# A nanobody against a DUF6471 domain-containing protein

The target was a DUF6471 domain-containing protein from Paraburkholderia caribensis.

Target sequence: MTKTSSSGNSSEYELTARLLLKKQLLEHKITYKELSARLARKGIQESPRTIAQKLMRGRFQMAFFLQCMRAIGVEKVTLQCVPIEEEEDGELVENQ

Starting nanobody, numbered sequentially: QVQLVESGGGLVQAGDSLRLSCAASGRTFRASSMGWFRQAPGKERERVASINNLVGFKDYADSVKGRFTISRDNAKRTLYLQMNTLKPEDTAVYYCAARTWSGRDYWGQGTQVTVSS

Computed backbone of the complex, before any changes:
Amino acid sequence: MTKTSSSGNSSEYELTARLLLKKQLLEHKITYKELSARLARKGIQESPRTIAQKLMRGRFQMAFFLQCMRAIGVEKVTLQCVPIEEEEDGELVENQ
Amino acid sequence: QVQLVESGGGLVQAGDSLRLSCAASGRTFRASSMGWFRQAPGKERERVASINNLVGFKDYADSVKGRFTISRDNAKRTLYLQMNTLKPEDTAVYYCAARTWSGRDYWGQGTQVTVSS
Repeated sequence: MTKTSSSGNSSEYELTARLLLKKQLLEHKITYKELSARLARKGIQESPRTIAQKLMRGRFQMAFFLQCMRAIGVEKVTLQCVPIEEEEDGELVENQ
Repeated sequence: QVQLVESGGGLVQAGDSLRLSCAASGRTFRASSMGWFRQAPGKERERVASINNLVGFKDYADSVKGRFTISRDNAKRTLYLQMNTLKPEDTAVYYCAARTWSGRDYWGQGTQVTVSS
């Protein structure tokens, strides 16, 4: 939970994006070197270092994420989204 | 405004199991992440376990890997920490925490876990 970032509202989303891609790599036992090789075979030039930097920052484009999913062979990605409803107004659930 | 309430602490013997619960508000349950921290007397607060709420990525301190499991129950808006094979070194006040998407942290008041040999 401890974080030193003070750069604004996007840092938690960047971390979450990093964790999403990291999870897929870990589950499929794919190193950055292997991912780079698979992307290259599909005509996508990304060095292992560039992949690590993109993953570390969490600011990669969605298109890059999709390229990675296809290169790894991921068939399904699931997110545990909580609906944005009355709770965003703060009145309906703040006291519950 | 109370946002996180821990329960389930107590006095147990080494080797026992214990499950901590953290009742969350909608705001804290919809946070970007939630976790458990602990603080023993004379020590700094340390992360025990965390979960990224959207992705489900779980992370654990090395000292608890294989013994503790973090989980969520969406219907009950509750975060859990299942603690197995407890050791005297696990004695601490355990805190539930949540970090919102804007980076704001919420903390519970803590629940005492004491493990006797």

All structures and binding outcomes here were predicted by computer, and none was measured.

## The binder loops near target Glu12 and Thr16

The first candidate was N52L+T100R. Binder Asn52, in CDR2, had hydrogen-bonded to target Thr16 and packed against Thr16 and Leu19, while Thr100, in CDR3, only grazed target Glu12. The pair was predicted to be a major setback. No reliable pose emerged. Leucine cannot make asparagine's side-chain hydrogen bond, but the bulky new arginine could also have been responsible.

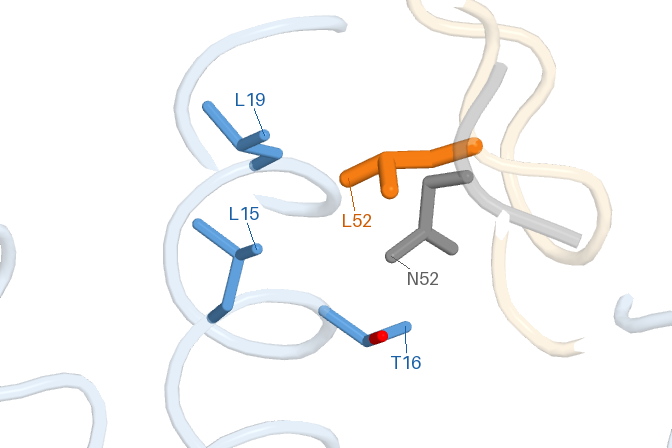
N52L near target Leu15, Thr16 and Leu19, with the old side chain gray, the new one orange and target residues blue. Dashes in these pictures mark polar contacts in a single prediction; the discussion ignores those that don't recur across predictions.

In R27K+R99Y, CDR1 lost an arginine that brushed target Gly90, and CDR3 lost one that packed against target Glu12 and formed a salt bridge with it. This binder was expected to engage the target far less tightly than the parent sequence, the best design so far. It too lacked a trustworthy pose. Removing the charge opposite Glu12 seemed the likelier cause, since lysine preserved the charge at 27.

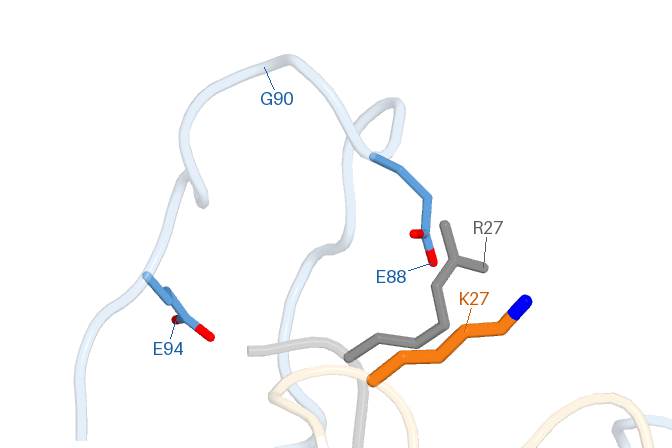
R27K near target Glu88, Gly90 and Glu94.

## The edge around target Gln80 and Val82

G26H+R30W altered CDR1, where Gly26 had no stable target contact and Arg30 lay against target Val82 and paired with Glu88. Predicted affinity was higher than for the parent sequence, and both mutations were carried forward. Trp30 gave up the salt bridge and packed on target Val82 and Pro83, while His26 skimmed Val82 and Glu91. A broad aromatic ring plausibly suited this nonpolar patch, although neither mutation was tested alone.

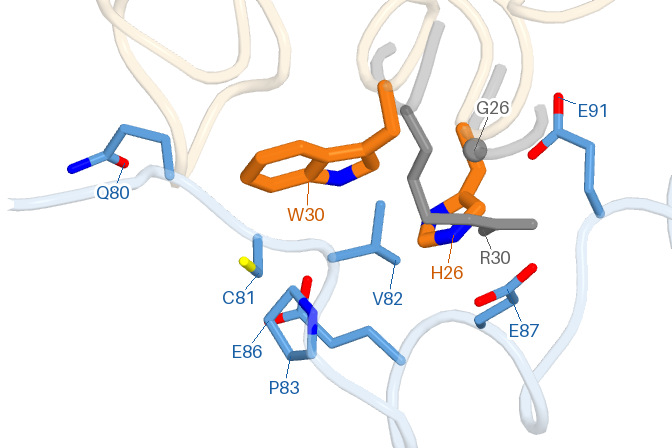
R30W and G26H with target residues including Val82, Pro83 and Glu91.

N53I replaced a CDR2 residue that only lightly met target Gln80. The computed result was a gain in binding, making this the parent sequence. Ile53 remained just as peripheral, but binder Trp30 now packed on Gln80 and framework Arg77 formed a salt bridge with target Glu86. The benefit may have been indirect, through a subtle repositioning of nearby loops.

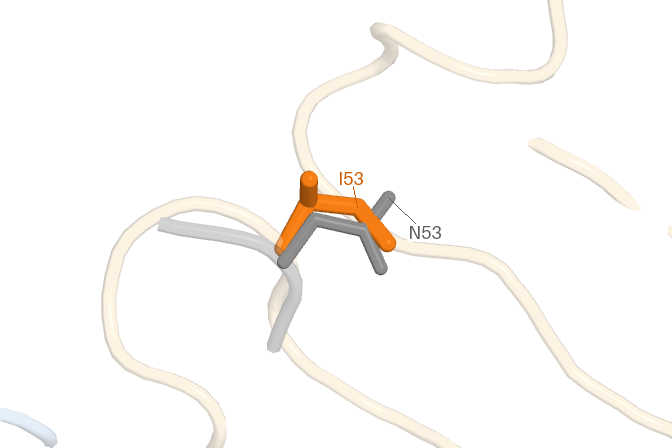
N53I, with no target residue close enough to be drawn.

## The target helix and the neighboring loop

R99L changed the CDR3 arginine, which by then rested against target Met1 and Glu12. The prediction was a severe setback. Leu99 still packed on Glu12, but binder Ser32 lost its hydrogen bond to that residue and binder Leu54 lost contact with target Cys81. This single mutation suggested that a long, positive side chain suited the acidic site and helped seat the other loops.

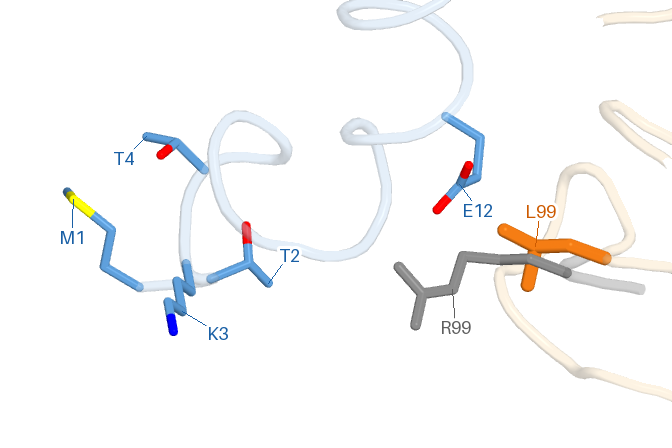
R99L near target Met1, Lys3, Thr4 and Glu12.

The next candidate was F57Y+G103S. In CDR2, Phe57 lay across Leu19, Lys22, Lys23 and Leu26 of the target helix; in CDR3, Gly103 grazed target Glu12. The variant was modelled to bind about as tightly as the parent sequence and was not adopted. In a shifted pose, Tyr57 kept the packing and hydrogen-bonded to Lys22, and Ser103 hydrogen-bonded to Glu12. Such bonds may do little more than replace bonds to water.

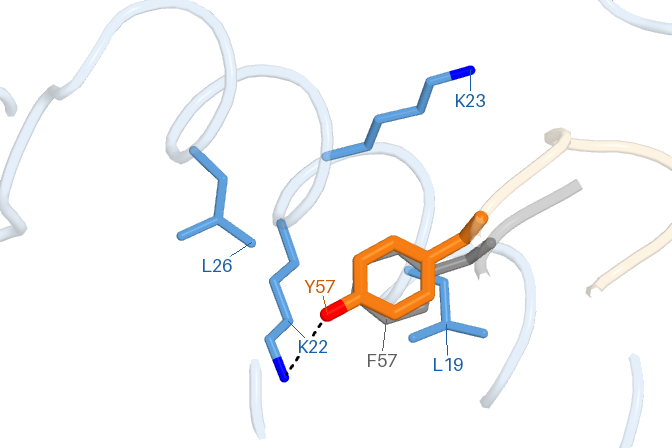
F57Y with target Leu19, Lys22, Lys23 and Leu26.

L54M+G103S combined the same serine with a CDR2 mutation. Binder Leu54 had packed on target Thr16, Leu79 and Cys81, with a backbone-to-backbone hydrogen bond to Gln80. Predicted affinity rose, and both mutations entered the parent sequence. The pose shifted, with Met54 keeping those contacts except Cys81, and Ser103 packing on target Glu12 and hydrogen-bonding to it and Ser11. Flexible methionine may have fitted better between helix and loop, but this candidate could not separate the two effects.

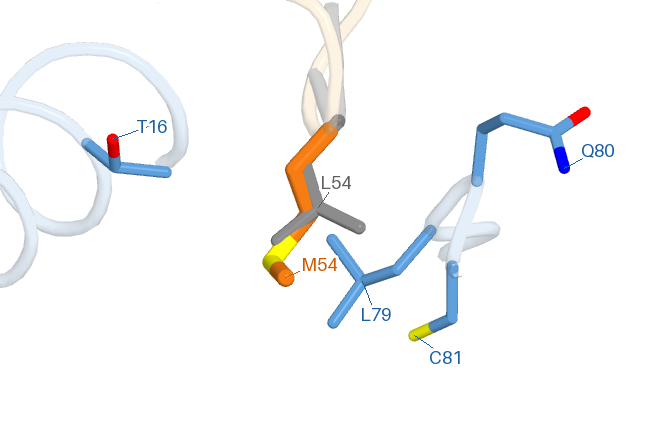
L54M with target Thr16, Leu79, Gln80 and Cys81.

F57L+R99F removed the ring spanning the target helix from Leu19 to Leu26 and the arginine beside target Glu12. Modelled binding showed a large loss. The binder moved, leaving Leu57 on Leu19 alone and Phe99 scarcely reaching Glu12. Binder Val55 picked up Leu19, but Ser103 lost its bond to Glu12. Both mutations probably contributed, as each thinned a different part of the interface.

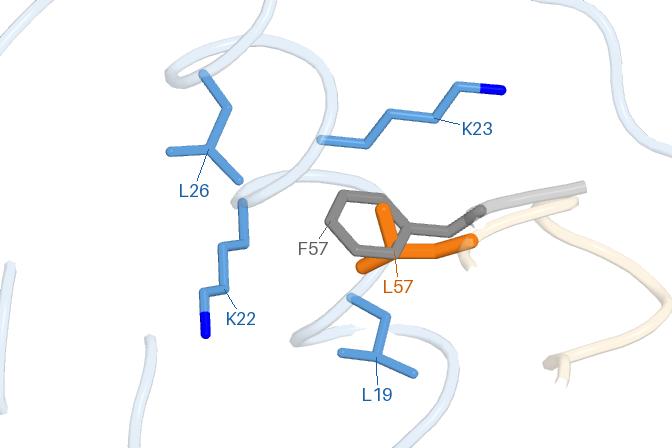
F57L with target Leu19, Lys22, Lys23 and Leu26.

## Contacts from target Asn9 to Leu26

S32P+S102Y replaced two binder serines. Ser32, in CDR1, packed on and hydrogen-bonded to target Glu12, and Ser102, in CDR3, made a backbone hydrogen bond to target Asn9. The pair was a predicted setback. In the altered pose, Pro32 had no lasting contact, Tyr102 only brushed target Thr4 and Asn9, and binder Trp101 left Thr16. Proline cannot donate a hydrogen bond, which may explain part of the loss.

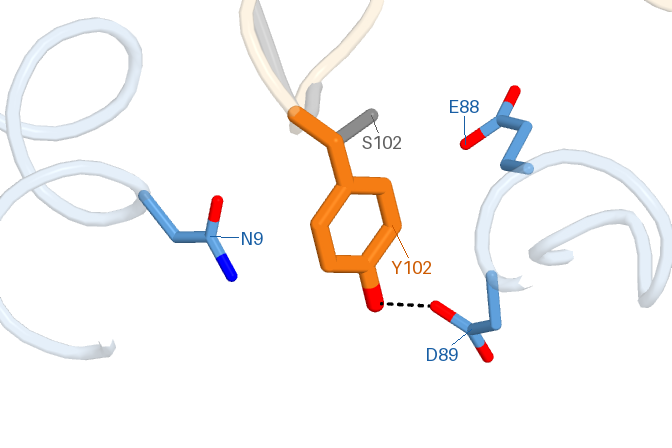
S102Y near target Asn9, Glu88 and Asp89, with the old binder laid onto the new pose.

V55I lengthened a CDR2 side chain that packed on target Leu20 and Lys23, at a position whose backbone hydrogen-bonded to Lys23. This binder was expected to hold the target less tightly than the parent sequence. Ile55 kept the hydrogen bond but packed on Leu19 and Leu20 instead. The site seemed to have little room for even one more carbon.

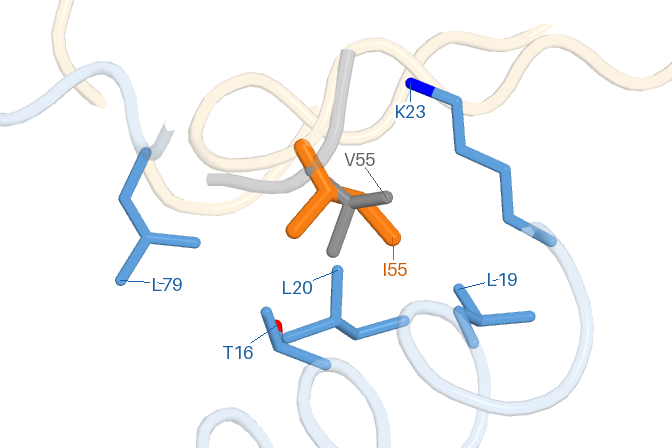
V55I with target Thr16, Leu19, Leu20, Lys23 and Leu79.

F57L+T100V again replaced the binder's ring on the target helix, together with the threonine that skimmed target Glu12. Computed affinity was lower than for the parent sequence. Val100 stayed marginal, whereas Leu57 once more reached only Leu19. Leucine was probably too small to cover target Leu26 and the nonpolar stems of Lys22 and Lys23.

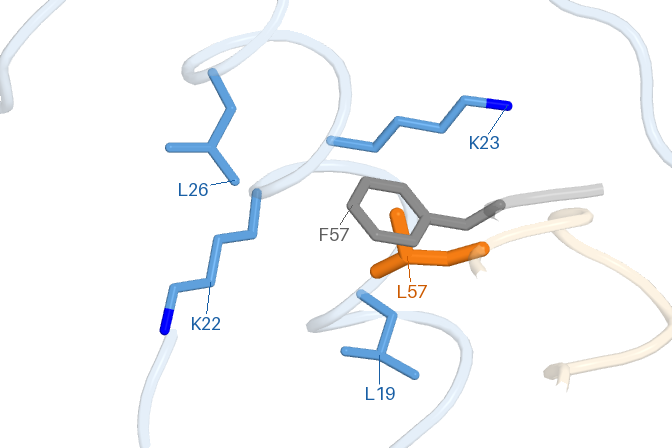
F57L beside target Leu19, Lys22, Lys23 and Leu26.

S102D placed a negative charge at the binder position whose backbone bonded to target Asn9. The predicted result was parity with the parent sequence, which was retained. Asp102 made no persistent target contact, while binder Phe37 and Arg99 gained packing on target Met1. The Asn9 bond was apparently dispensable, or the new contacts offset its loss.

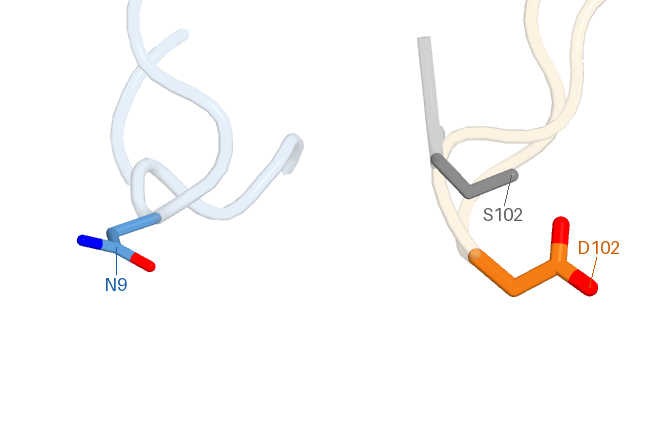
S102D near target Asn9.

W101V+S103Y changed two CDR3 residues. Trp101 had covered target Glu12, Tyr13 and Thr16, and Ser103 had hydrogen-bonded to Ser11 and Glu12. The models indicated a major setback. The pose moved, Val101 held only Tyr13, and Tyr103 packed on Glu12 without the hydrogen bonds. Valine likely could not replace tryptophan's broad surface, though the bulk at 103 may also have hurt.

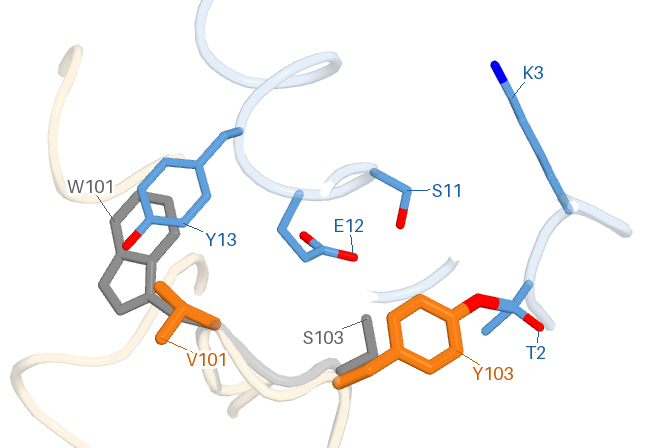
S103Y and W101V near target Ser11, Glu12 and Tyr13, with the old binder laid onto the new pose.

## CDR2 and CDR3 along the helix face

V55W+S102Y put large rings in place of the binder's valine against target Leu20 and Lys23 and its serine beside target Asn9. The variant was predicted to bind much less tightly than the parent sequence. No dependable pose was found. Tyr102 had permitted a pose earlier, so crowding by Trp55 was the stronger suspect.

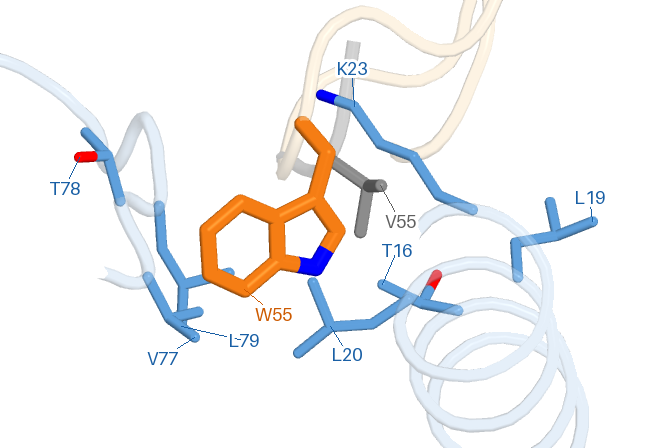
V55W near target Leu19, Leu20, Lys23 and Leu79, with the variant laid onto the earlier design's pose.

I53H+V55I changed the CDR2 residue grazing target Gln80 and the one against target Leu20 and Lys23. Predicted affinity fell sharply. His53 packed on Gln80 and Ile55 again moved toward Leu19, while binder Ser32 lost its bond to target Glu12 and Asn52 lost its packing on Leu19. Since V55I alone had cost less, histidine probably added to the disturbance despite its closer contact.

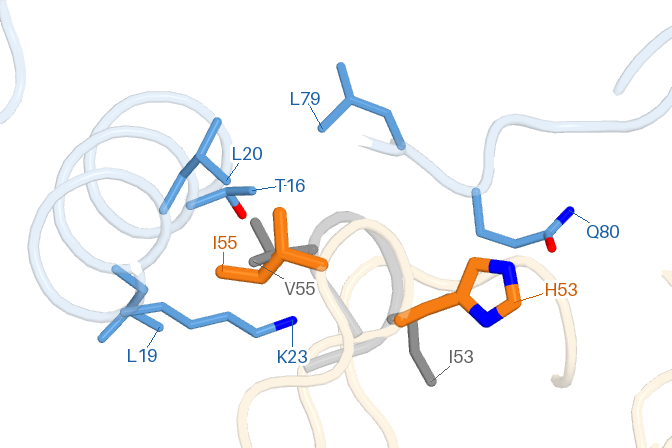
V55I and I53H with target residues including Leu19, Leu20, Lys23 and Gln80.

W101R exchanged only the binder's tryptophan over target Glu12, Tyr13 and Thr16. The computed outcome was a large loss of binding. In a shifted pose, Arg101 packed on and hydrogen-bonded to Tyr13 but no longer covered Glu12 or Thr16. As with valine, the missing flat surface was the likely problem, and a positive charge did not compensate.

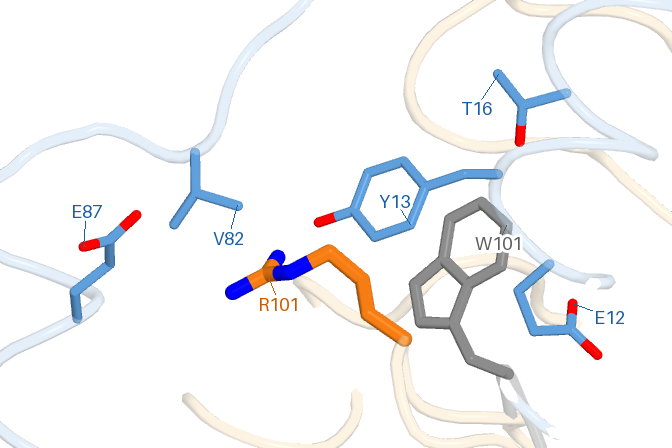
W101R with target Glu12, Tyr13, Thr16, Val82 and Glu87.

N52H+S103L enlarged two polar binder residues. Asn52 bonded to target Thr16 and packed on Leu19, while Ser103 bonded to target Ser11 and Glu12. The pair was predicted to be a severe setback. His52 kept the bond and packed on both Thr16 and Leu19, and Leu103 lay against Glu12 without hydrogen bonding. The contacts did not fully explain so large a drop; crowding at either site was possible.

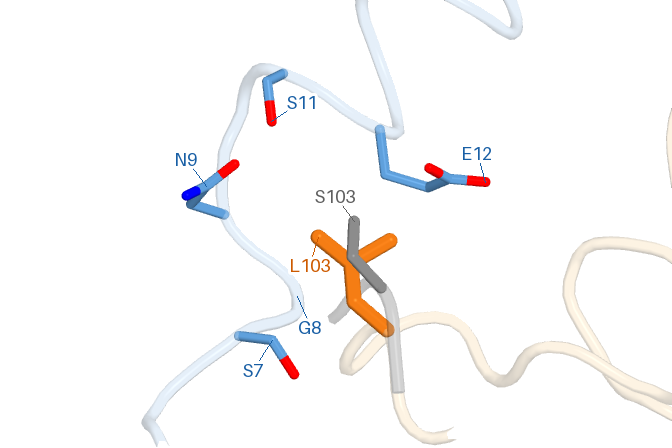
S103L near target Asn9, Ser11 and Glu12.

I53L+M54R altered adjacent CDR2 residues, the first skimming target Gln80 and the second packed on Thr16 and Leu79 and backbone-bonded to Gln80. This binder was expected to engage the target far more weakly than the parent sequence. The pose shifted, and Leu53 remained peripheral. Arg54 kept Thr16 and the backbone bond but traded Leu79 for packing on Gln80. Binder Trp30 lost Gln80, while Trp101 gained target Val82. A charge probably suited the nonpolar site beside Leu79 poorly.

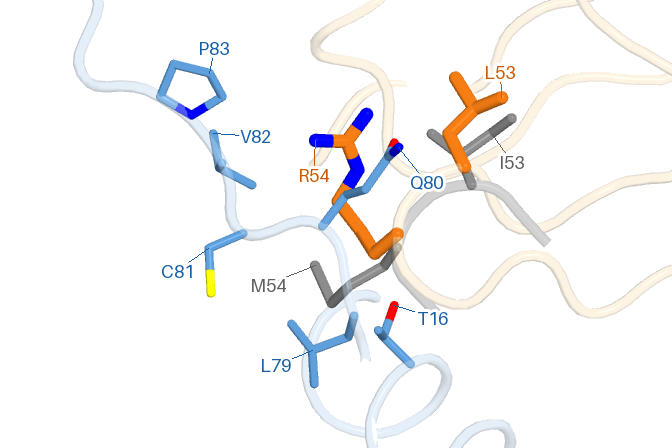
M54R and I53L with target residues including Thr16, Leu79 and Gln80.

S103G restored the binder's original glycine, removing the serine that bonded to target Ser11 and Glu12. Predicted affinity was similar to that of the parent sequence, which was kept. Gly103 merely grazed Glu12. The serine's bonds thus seemed to add little, pointing to L54M as the main source of the earlier paired gain.

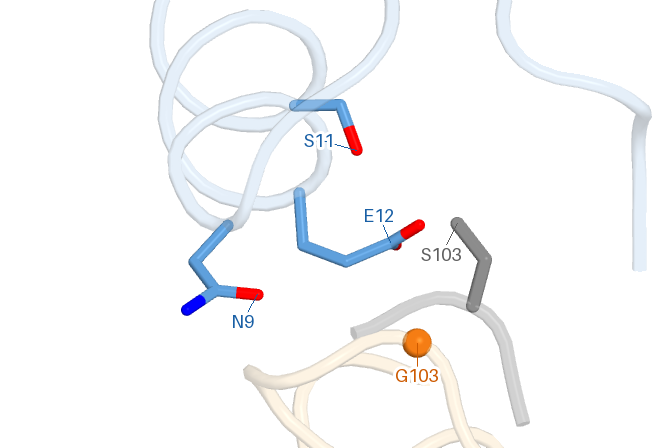
S103G near target Asn9, Ser11 and Glu12.

## What the target wants from a binder

The best design carried G26H+R30W+N53I+L54M+G103S. Its predicted binding was far better than that of the starting nanobody, with moderate confidence in the modelled interface.

Final sequence: QVQLVESGGGLVQAGDSLRLSCAASHRTFWASSMGWFRQAPGKERERVASINIMVGFKDYADSVKGRFTISRDNAKRTLYLQMNTLKPEDTAVYYCAARTWSSRDYWGQGTQVTVSS

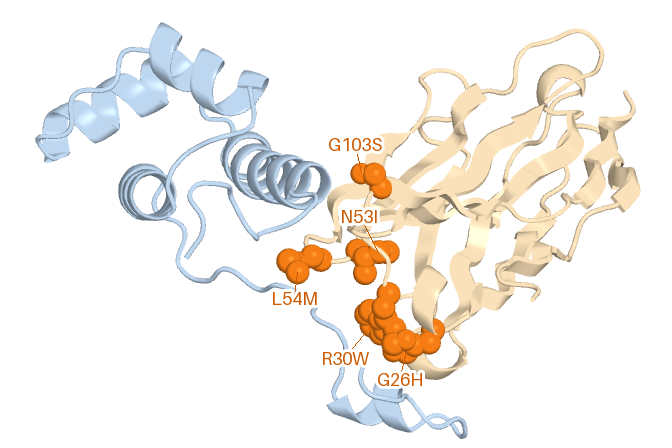
The final complex, with the target pale blue, the binder pale orange and side chains that differ from the start shown as orange spheres.

The predictions favored broad aromatic side chains on the target helix: binder Trp101 over Glu12, Tyr13 and Thr16, and Phe57, or apparently tyrosine, across Leu19, Lys22, Lys23 and Leu26. Between them, they favored compact Val55 against target Leu20 and Lys23, and flexible, nonpolar Met54 against Thr16 and Leu79, with its backbone bonded to Gln80. At the edge, the preferred design placed binder Trp30 on target Gln80, Val82, Pro83 and Glu86, with Arg77 pairing with Glu86 and Ile53 apparently helping indirectly.

Among polar contacts, the models favored keeping binder Arg99 beside target Glu12. Binder Ser32 at Glu12 and Asn52 at Thr16 also looked worth preserving, although each was only changed as part of a pair. Binder position 102 tolerated serine or aspartate, and 103 serine or glycine.

The predictions argued against losing the rings at binder positions 57 and 101, enlarging 55 or putting an uncharged residue at 99, and less directly against a charge at 54 or bulk at 52 and 103. Overall, they rewarded well-fitted packing more consistently than extra hydrogen bonds.